The binder covers a patch of its target, a DUF2750 domain-containing protein from Micromonosporaceae, where an exposed strand runs beside a helix. The strand offers backbone hydrogen bonds, aromatic and aliphatic side chains form a nonpolar surface between the two, and acidic residues line much of the rim.

Target sequence: MTTSAAHAAAFRRELPDAGEVWTVLEDGAYIAPHKRTGQRAMPFWSRQSRAQKVVAQVPAYQGLDVISIPLEEWLGDLLPWLIQEDILVGVNWSGNRATGYDVDPRQVIDWFVPSRVLG

Starting minibinder, 74 residues: FLSNLTPEQREKLAKKLKEKLRKNPELLQQFKESYKEAVENGLPPDGPFFFPDDDGKFYALTRSEAEQILKELQ

Co-folded model of the target and the binder:
């Protein structure tokens, strides 16, 4: 299992119990940095400590505010907007360059919303 | 969603966004089009309005806050 795969598995495991997802603000605005492919991805963490580690260790993230989003609002409001704008979900980015898997927000919704509840 | 921002943070965010829109007519046109689409899609006044800018950030406002910004930029 790659390091990125392990972090994605942890995201899926941890988020339901936490009930909230963590991200960062720059001067009150959310960030969705461009990938080298030209697509944007918005970072999310399954624990406050994971986000805090990135802010502490990655120069581009220094000074950013760690905040949480309630899981229901994330799934119901933000992820649908990310789908519309073709913005990927960065899951538990880590390391000195804040890298990891970026996942289609449709797939992320499928992880956390049982299909029989939708159908 | 917007519950994680204080009213003071939202005011500062709106001020910064207005400044960018005044300086960039193309971005302002995009903002107007996004606002129109949100209204046409039935976003309520207190509903979340999201607007990406051209430098890797995006703004999360209520629809009413976006409307007020447009009024102030006229």
């Amino acid at each position: 299992m790659t390091t990125s795969a392990a972090h994605a598995a942890a995201f899926r495991r941890e988020l339901p119990d936490a009930g909230e997802v963590w991200t960062v603000l720059e001067d009150g605005a959310y960030i969705a940095p461009h990938k080298r492919t030209g697509q944007r991805a918005m970072p999310f963490w399954s624990r406050q400590s994971r986000a805090q580690k990135v802010v502490a260790q990655v120069p581009a993230y220094q000074g950013l505010d760690v905040i949480s989003i309630p899981l229901e609002e994330w799934l119901g409001d933000l992820l649908p907007w990310l789908i519309q704008e073709d913005i990927l979900v960065g899951v538990n980015w880590s390391g000195n360059r804040a890298t990891g898997y970026d996942v289609d927000p449709r797939q992320v919704i499928d992880w956390f919303v049982p299909s029989r509840v939708l159908g | 969603f917007l519950s994680n921002l204080t009213p003071e943070q939202r005011e500062k965010l709106a001020k910064k966004l207005k400044e960018k829109l005044r300086k960039n007519p193309e971005l302002l046109q995009q903002f107007k089009e996004s606002y129109k689409e949100a209204v046409e899609n039935g976003l309520p006044p207190d509903g979340p309005f999201f607007f990406p800018d051209d430098d890797g950030k995006f703004y999360a406002l209520t629809r009413s806050e976006a409307e007020q910004i447009l009024k102030e930029l006229q």

All the structures and binding changes described here are computational predictions, not laboratory observations.

At the start, the binder's second strand pairs with the target, Gly56 and Phe58 making backbone hydrogen bonds to target Ala32 and Tyr30. Binder Phe50 and Phe58 lean on target Leu78 and Trp81, while the binder's N-terminal loop and first helix add further contacts. Each round mutates the baseline, meaning the best design so far, and is judged against it.

Round 1 tries N4Y in the N-terminal loop, where Asn4 hydrogen-bonds to the backbone of target Ser68. Predicted binding is about the same, so the baseline stands. The tyrosine hydrogen-bonds to target Tyr30 and lies against Ile69, Pro70 and Glu73. The Ser68 bond goes, however, as does binder Phe1's backbone bond to target Glu73, so gains and losses may cancel.

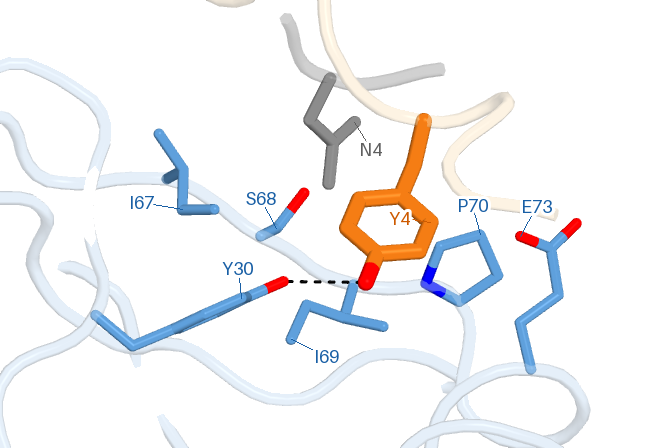
N4Y, with the old side chain in gray, the new one in orange and target residues, including Tyr30, Ser68 and Glu73, in blue. Each close-up shows one of several predicted models, with close polar atoms joined by dashes; a bond that most other predictions lack is treated as absent in the text.

Round 2 makes P48H in the first strand, replacing a proline that rests on target Asp77. The mutation is predicted to be harmless but no help, and is not kept. Histidine only grazes Asp77, which suggests that the proline's contact contributes little.

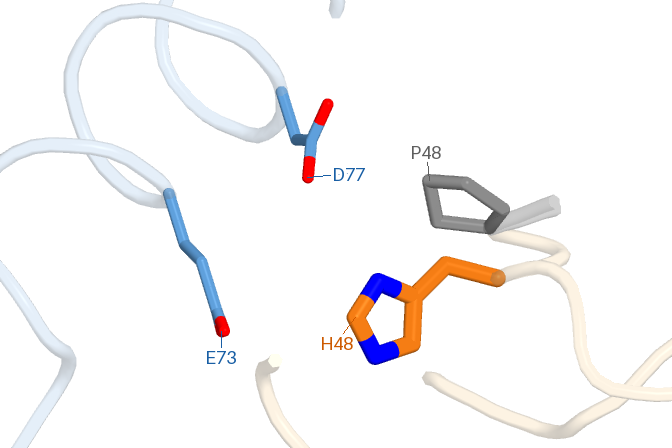
P48H beside target Glu73 and Asp77.

Round 3 combines S3R and L13Q. Ser3, in the N-terminal loop, brushes target Glu73, and Leu13, in the first helix, covers target Gly28. The pair performs on a par with the baseline in silico and is set aside. Arg3 finds no steady partner, while Gln13 meets target Gly28 and Ala29 and forms a backbone hydrogen bond with Asp27. Binder Leu5 and Gln9 also reach target Leu25, though contacts lost elsewhere may offset this.

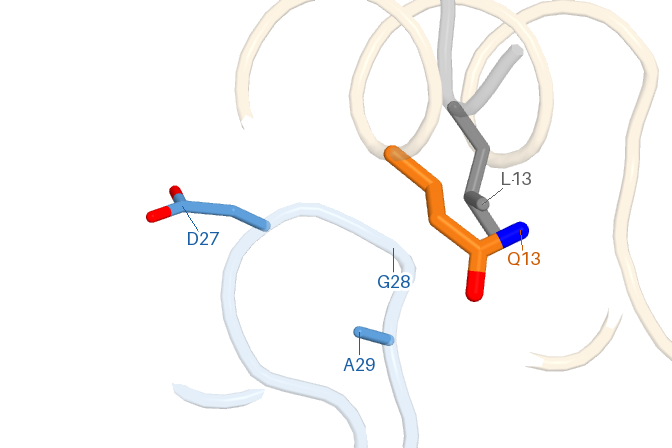
L13Q with target Asp27, Gly28 and Ala29.

In round 4, N4K again replaces the asparagine bonded to the backbone of target Ser68. The modelled complex is about as stable as before, and Asn4 stays. Lysine touches Ser68 without the hydrogen bond, so that bond seems dispensable.

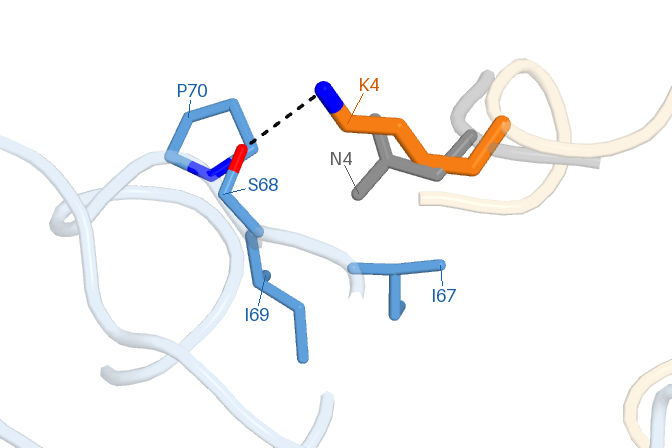
N4K alongside target Ile67 through Pro70.

Round 5 brings Q9H in the first helix and F50M in the first strand. Gln9 has no steady target contact, whereas Phe50 sits against target Leu78 and Trp81. This design outperforms the baseline in silico by a wide margin, and both mutations are carried forward. His9 now rests on target Leu25, and Met50 keeps Trp81 while giving up Leu78. Binder Leu5 and Lys12 also settle against target Leu25 and Asp27, respectively, although they do so in round 3 without benefit. A flexible methionine may fit the tryptophan better than a rigid ring does, and histidine may help cover the leucine, but neither mutation can be credited alone.

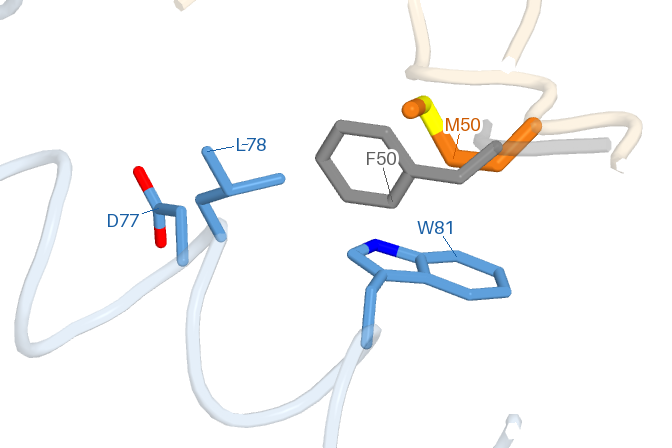
F50M with target Asp77, Leu78 and Trp81.

Round 6 tests P52F at a first-strand proline that only skims target Glu85. It is predicted neither to improve nor to impair binding, and is not adopted. The ring reaches target Ala32, Arg40 and Ile87, a reminder that added contact need not bring added benefit.

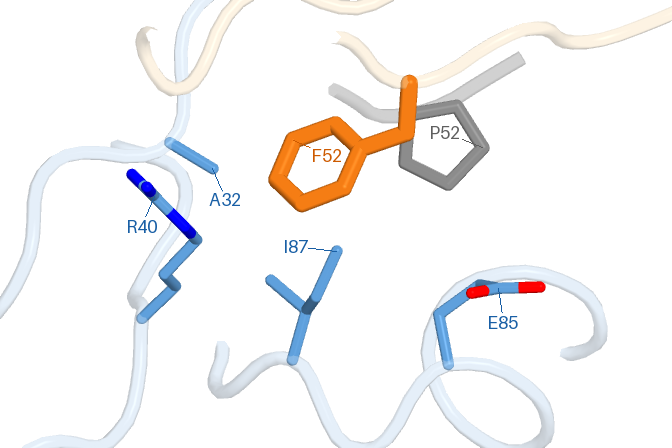
P52F among target Ala32, Arg40, Glu85 and Ile87.

Round 7 tests P52I at the same proline, with its faint contact to target Glu85. The mutation is predicted to stabilize the complex and joins the baseline. Isoleucine lies only loosely against target Arg40, Glu85 and Ile87, so its own contacts do not explain the gain. Nearby, the backbone of binder Asp54 gains a hydrogen bond to target Arg40, and binder Phe58 reaches target Leu82. Perhaps a beta-branched residue, well suited to strands, positions this segment better than proline or phenylalanine does.

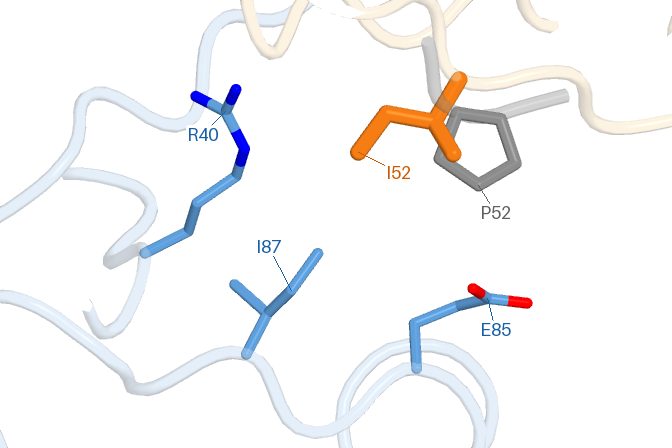
P52I near target Arg40, Glu85 and Ile87.

Round 8 moves to the second strand with K57F. Lys57 lies along target Glu26 and Ala29 and forms a salt bridge with Asp27. The swap is predicted to improve binding, and it is kept. Phe57 retains the Glu26 and Ala29 contacts and adds target Ile31, while binder Lys16 forms salt bridges with target Glu26 and Asp27. The ring probably covers the nonpolar part of the target strand better, with another lysine available to serve the acidic residues.

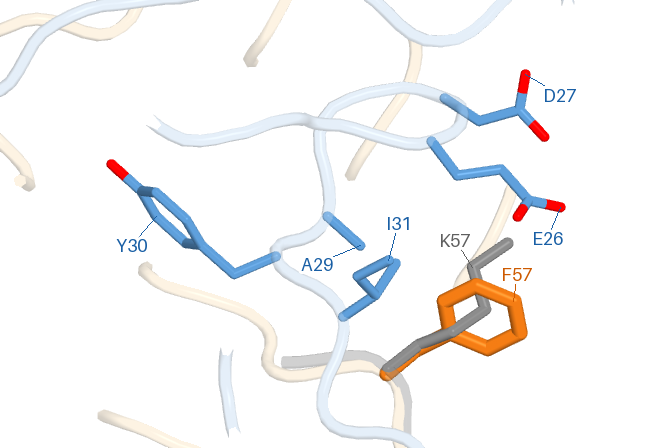
K57F with target Glu26, Asp27, Ala29 and Ile31.

Round 9 introduces S3H, at a serine that by now hydrogen-bonds to target Glu73. The result in silico is essentially a tie, leaving Ser3 in place. Histidine makes only glancing contact with Glu73, so the serine's bond appears to be worth little, as is common where water competes.

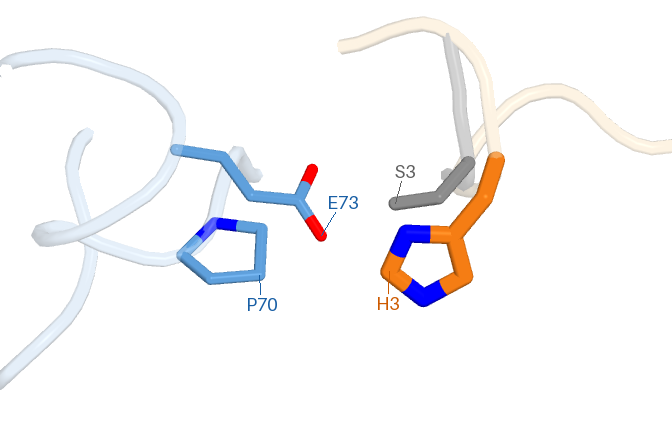
S3H beside target Pro70 and Glu73.

Round 10 pairs N4W with F57H. Asn4 currently hydrogen-bonds to target Tyr30 and the Ser68 backbone, and Phe57 covers target Glu26, Ala29 and Ile31. Together the mutations are predicted to destabilize the complex, and both are dropped. Trp4 keeps a bond to target Tyr30 and spreads over Ile69, Pro70 and Glu73, but binder Phe1 loses its hold on target Tyr30 and Ile69. His57 gains a hydrogen bond to target Glu26 and loses Ile31. The cost could come from the tryptophan displacing Phe1, from poorer nonpolar cover at position 57, or from both.

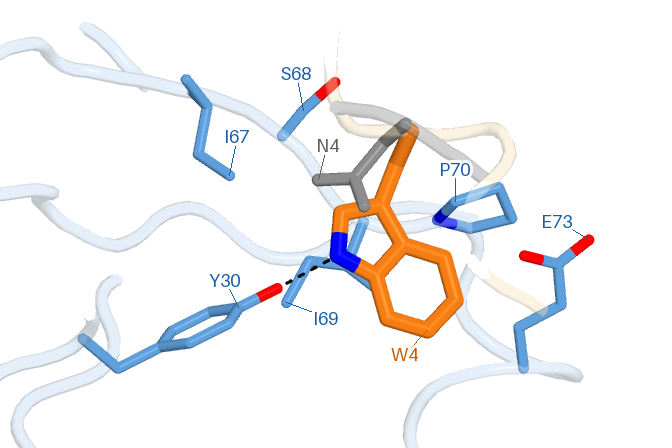
N4W with target Tyr30, Ile69, Pro70 and Glu73.

Round 11 applies F1Y and L13Y. Phe1 nestles among target Tyr30, Ile69, Asp77, Leu78 and Trp81, its backbone bonded to Tyr30 and Glu73. Leu13 touches target Gly28 and Ala29 and shares a backbone bond with Asp27. The double mutant underperforms in silico, so the baseline holds. Tyr13 preserves the leucine's contacts, but Tyr1 is left just grazing target Glu73 and Asp77. Position 1 is thus the likelier cause, perhaps because a hydroxyl is hard to accommodate in that largely nonpolar site, though neither mutation is tested alone.

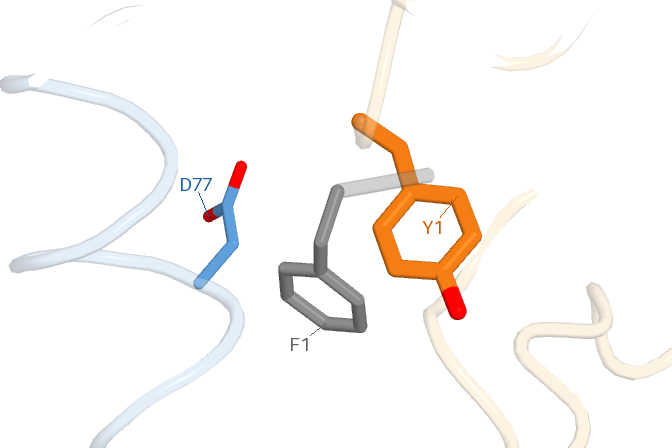
F1Y near target Asp77, with the old binder laid onto the new pose.

Round 12 makes F58V in the second strand. Phe58 pairs its backbone with target Tyr30 and at this stage contacts Tyr30, Met42 and Ile87. Valine is predicted to be helpful, and it enters the baseline. It keeps the backbone pairing and the Tyr30 and Met42 contacts, and meets target Trp81 in place of Ile87. Binder Ile52 now reaches that tryptophan too. A compact, strand-favoring side chain may let both binder strands settle around it.

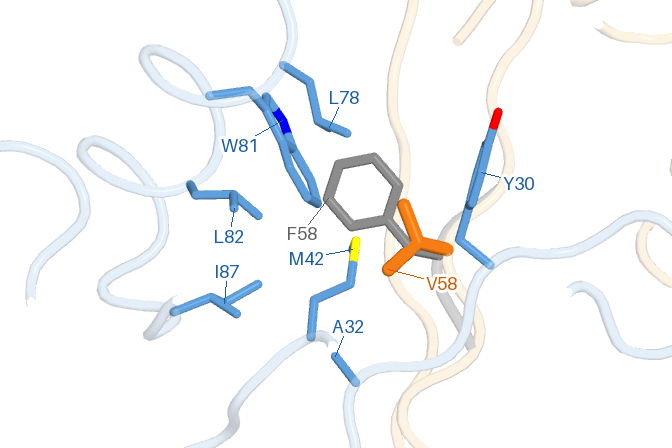
F58V among target Tyr30, Met42, Trp81 and Ile87.

Round 13 tries K23A at a first-helix lysine with no lasting target contact. It is predicted to be harmless, with no gain to carry forward. Alanine makes no steady contact either, as expected for a position outside the interface.

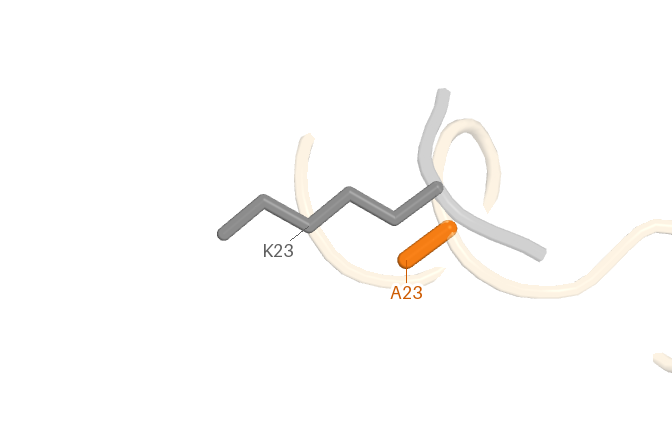
K23A, with no target residue close enough to be drawn.

In round 14, F51R replaces a first-strand phenylalanine that only brushes target Trp81. Computed binding hardly moves, and Phe51 remains. Arginine touches Trp81 just as lightly, so this position probably lies too far to the side for even a large change in chemistry to matter.

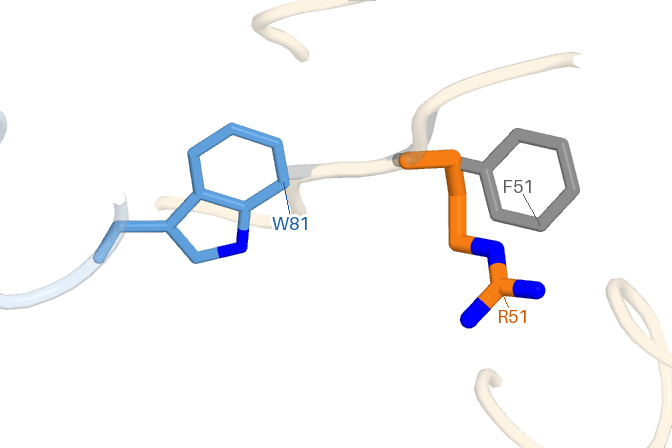
F51R beside target Trp81.

Round 15 combines L13K and V58M. Leu13 lies over target Gly28 and Ala29, and Val58 against target Tyr30, Met42 and Trp81. The variant roughly matches the baseline in silico and is not retained. Both positions keep their backbone hydrogen bonds. Lys13 loses target Ala29, while Met58 adds target Ile31 and Ala32 to the valine's contacts. Each mutation may be neutral, or their effects may cancel.

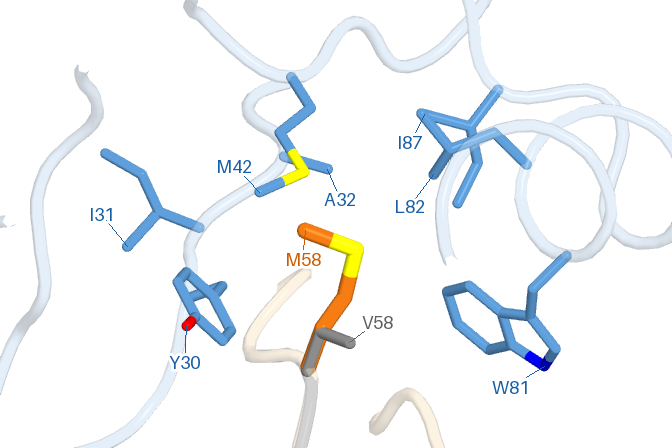
V58M with target Tyr30, Ile31, Ala32, Met42 and Trp81.

Round 16 tests M50I, where the methionine rests on target Trp81. No real change in the stability of the complex is predicted, so Met50 stays. Isoleucine keeps that contact and adds a backbone hydrogen bond to Trp81. In exchange, binder Phe1 loses target Ile69 and Asp77, and binder Val58 loses target Met42, which may balance the gain.

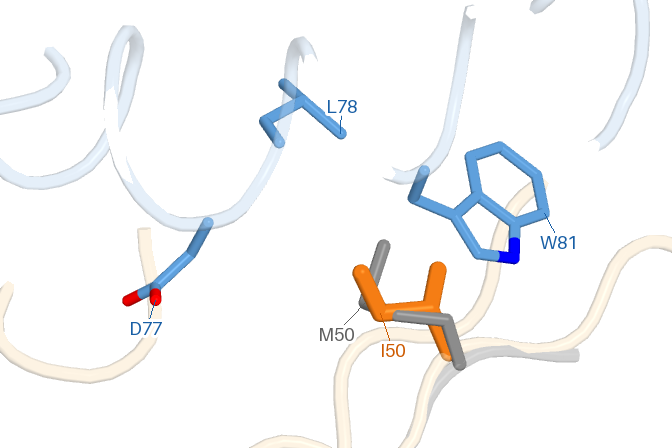
M50I with target Asp77, Leu78 and Trp81.

Round 17 makes D55E in the loop between the binder's strands, where Asp55 lightly contacts target Arg40. The mutation is predicted to leave binding much as it is, and is not taken up. Glutamate engages Arg40 no more closely, so its extra length apparently goes unused.

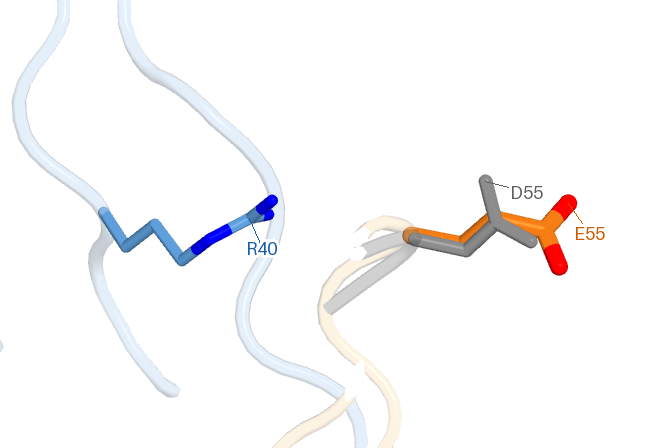
D55E near target Arg40.

The best design overall is the one from round 12, which carries Q9H, F50M, P52I, K57F and F58V. It far outperforms the starting binder in silico, and its interface is modelled with confidence.

Final sequence: FLSNLTPEHREKLAKKLKEKLRKNPELLQQFKESYKEAVENGLPPDGPFMFIDDDGFVYALTRSEAEQILKELQ

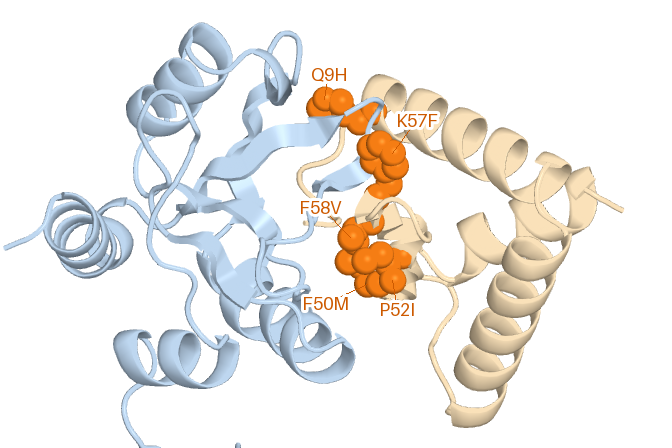
The final complex, with the target in pale blue, the binder in pale orange and the side chains that differ from the start as orange spheres.

For this target, the predictions favor a binder that pairs its backbone with target Tyr30 and Ala32, through positions 58 and 56, and surrounds that pairing with nonpolar side chains. Around target Trp81 they favor moderate size over aromatic bulk: isoleucine at binder position 52, valine at 58 (methionine may also serve), and methionine or isoleucine at 50, though the gain there is inseparable from His9 over target Leu25. Position 57 does suit a phenylalanine, which reaches target Ile31 while binder Lys16 supplies a charge partner for target Asp27. At the N terminus, binder Phe1 is best kept against target Tyr30, Ile69 and Leu78.

The main thing to avoid appears to be dislodging that Phe1, which happens in both double mutants predicted to be harmful, one with tyrosine at position 1 and the other with tryptophan at 4. The substitutions tried at binder positions 3, 23, 48, 51 and 55 offer no predicted benefit, and extra contacts alone are a poor guide. The predictions favor side chains that fit the nonpolar surface while leaving their neighbors in place.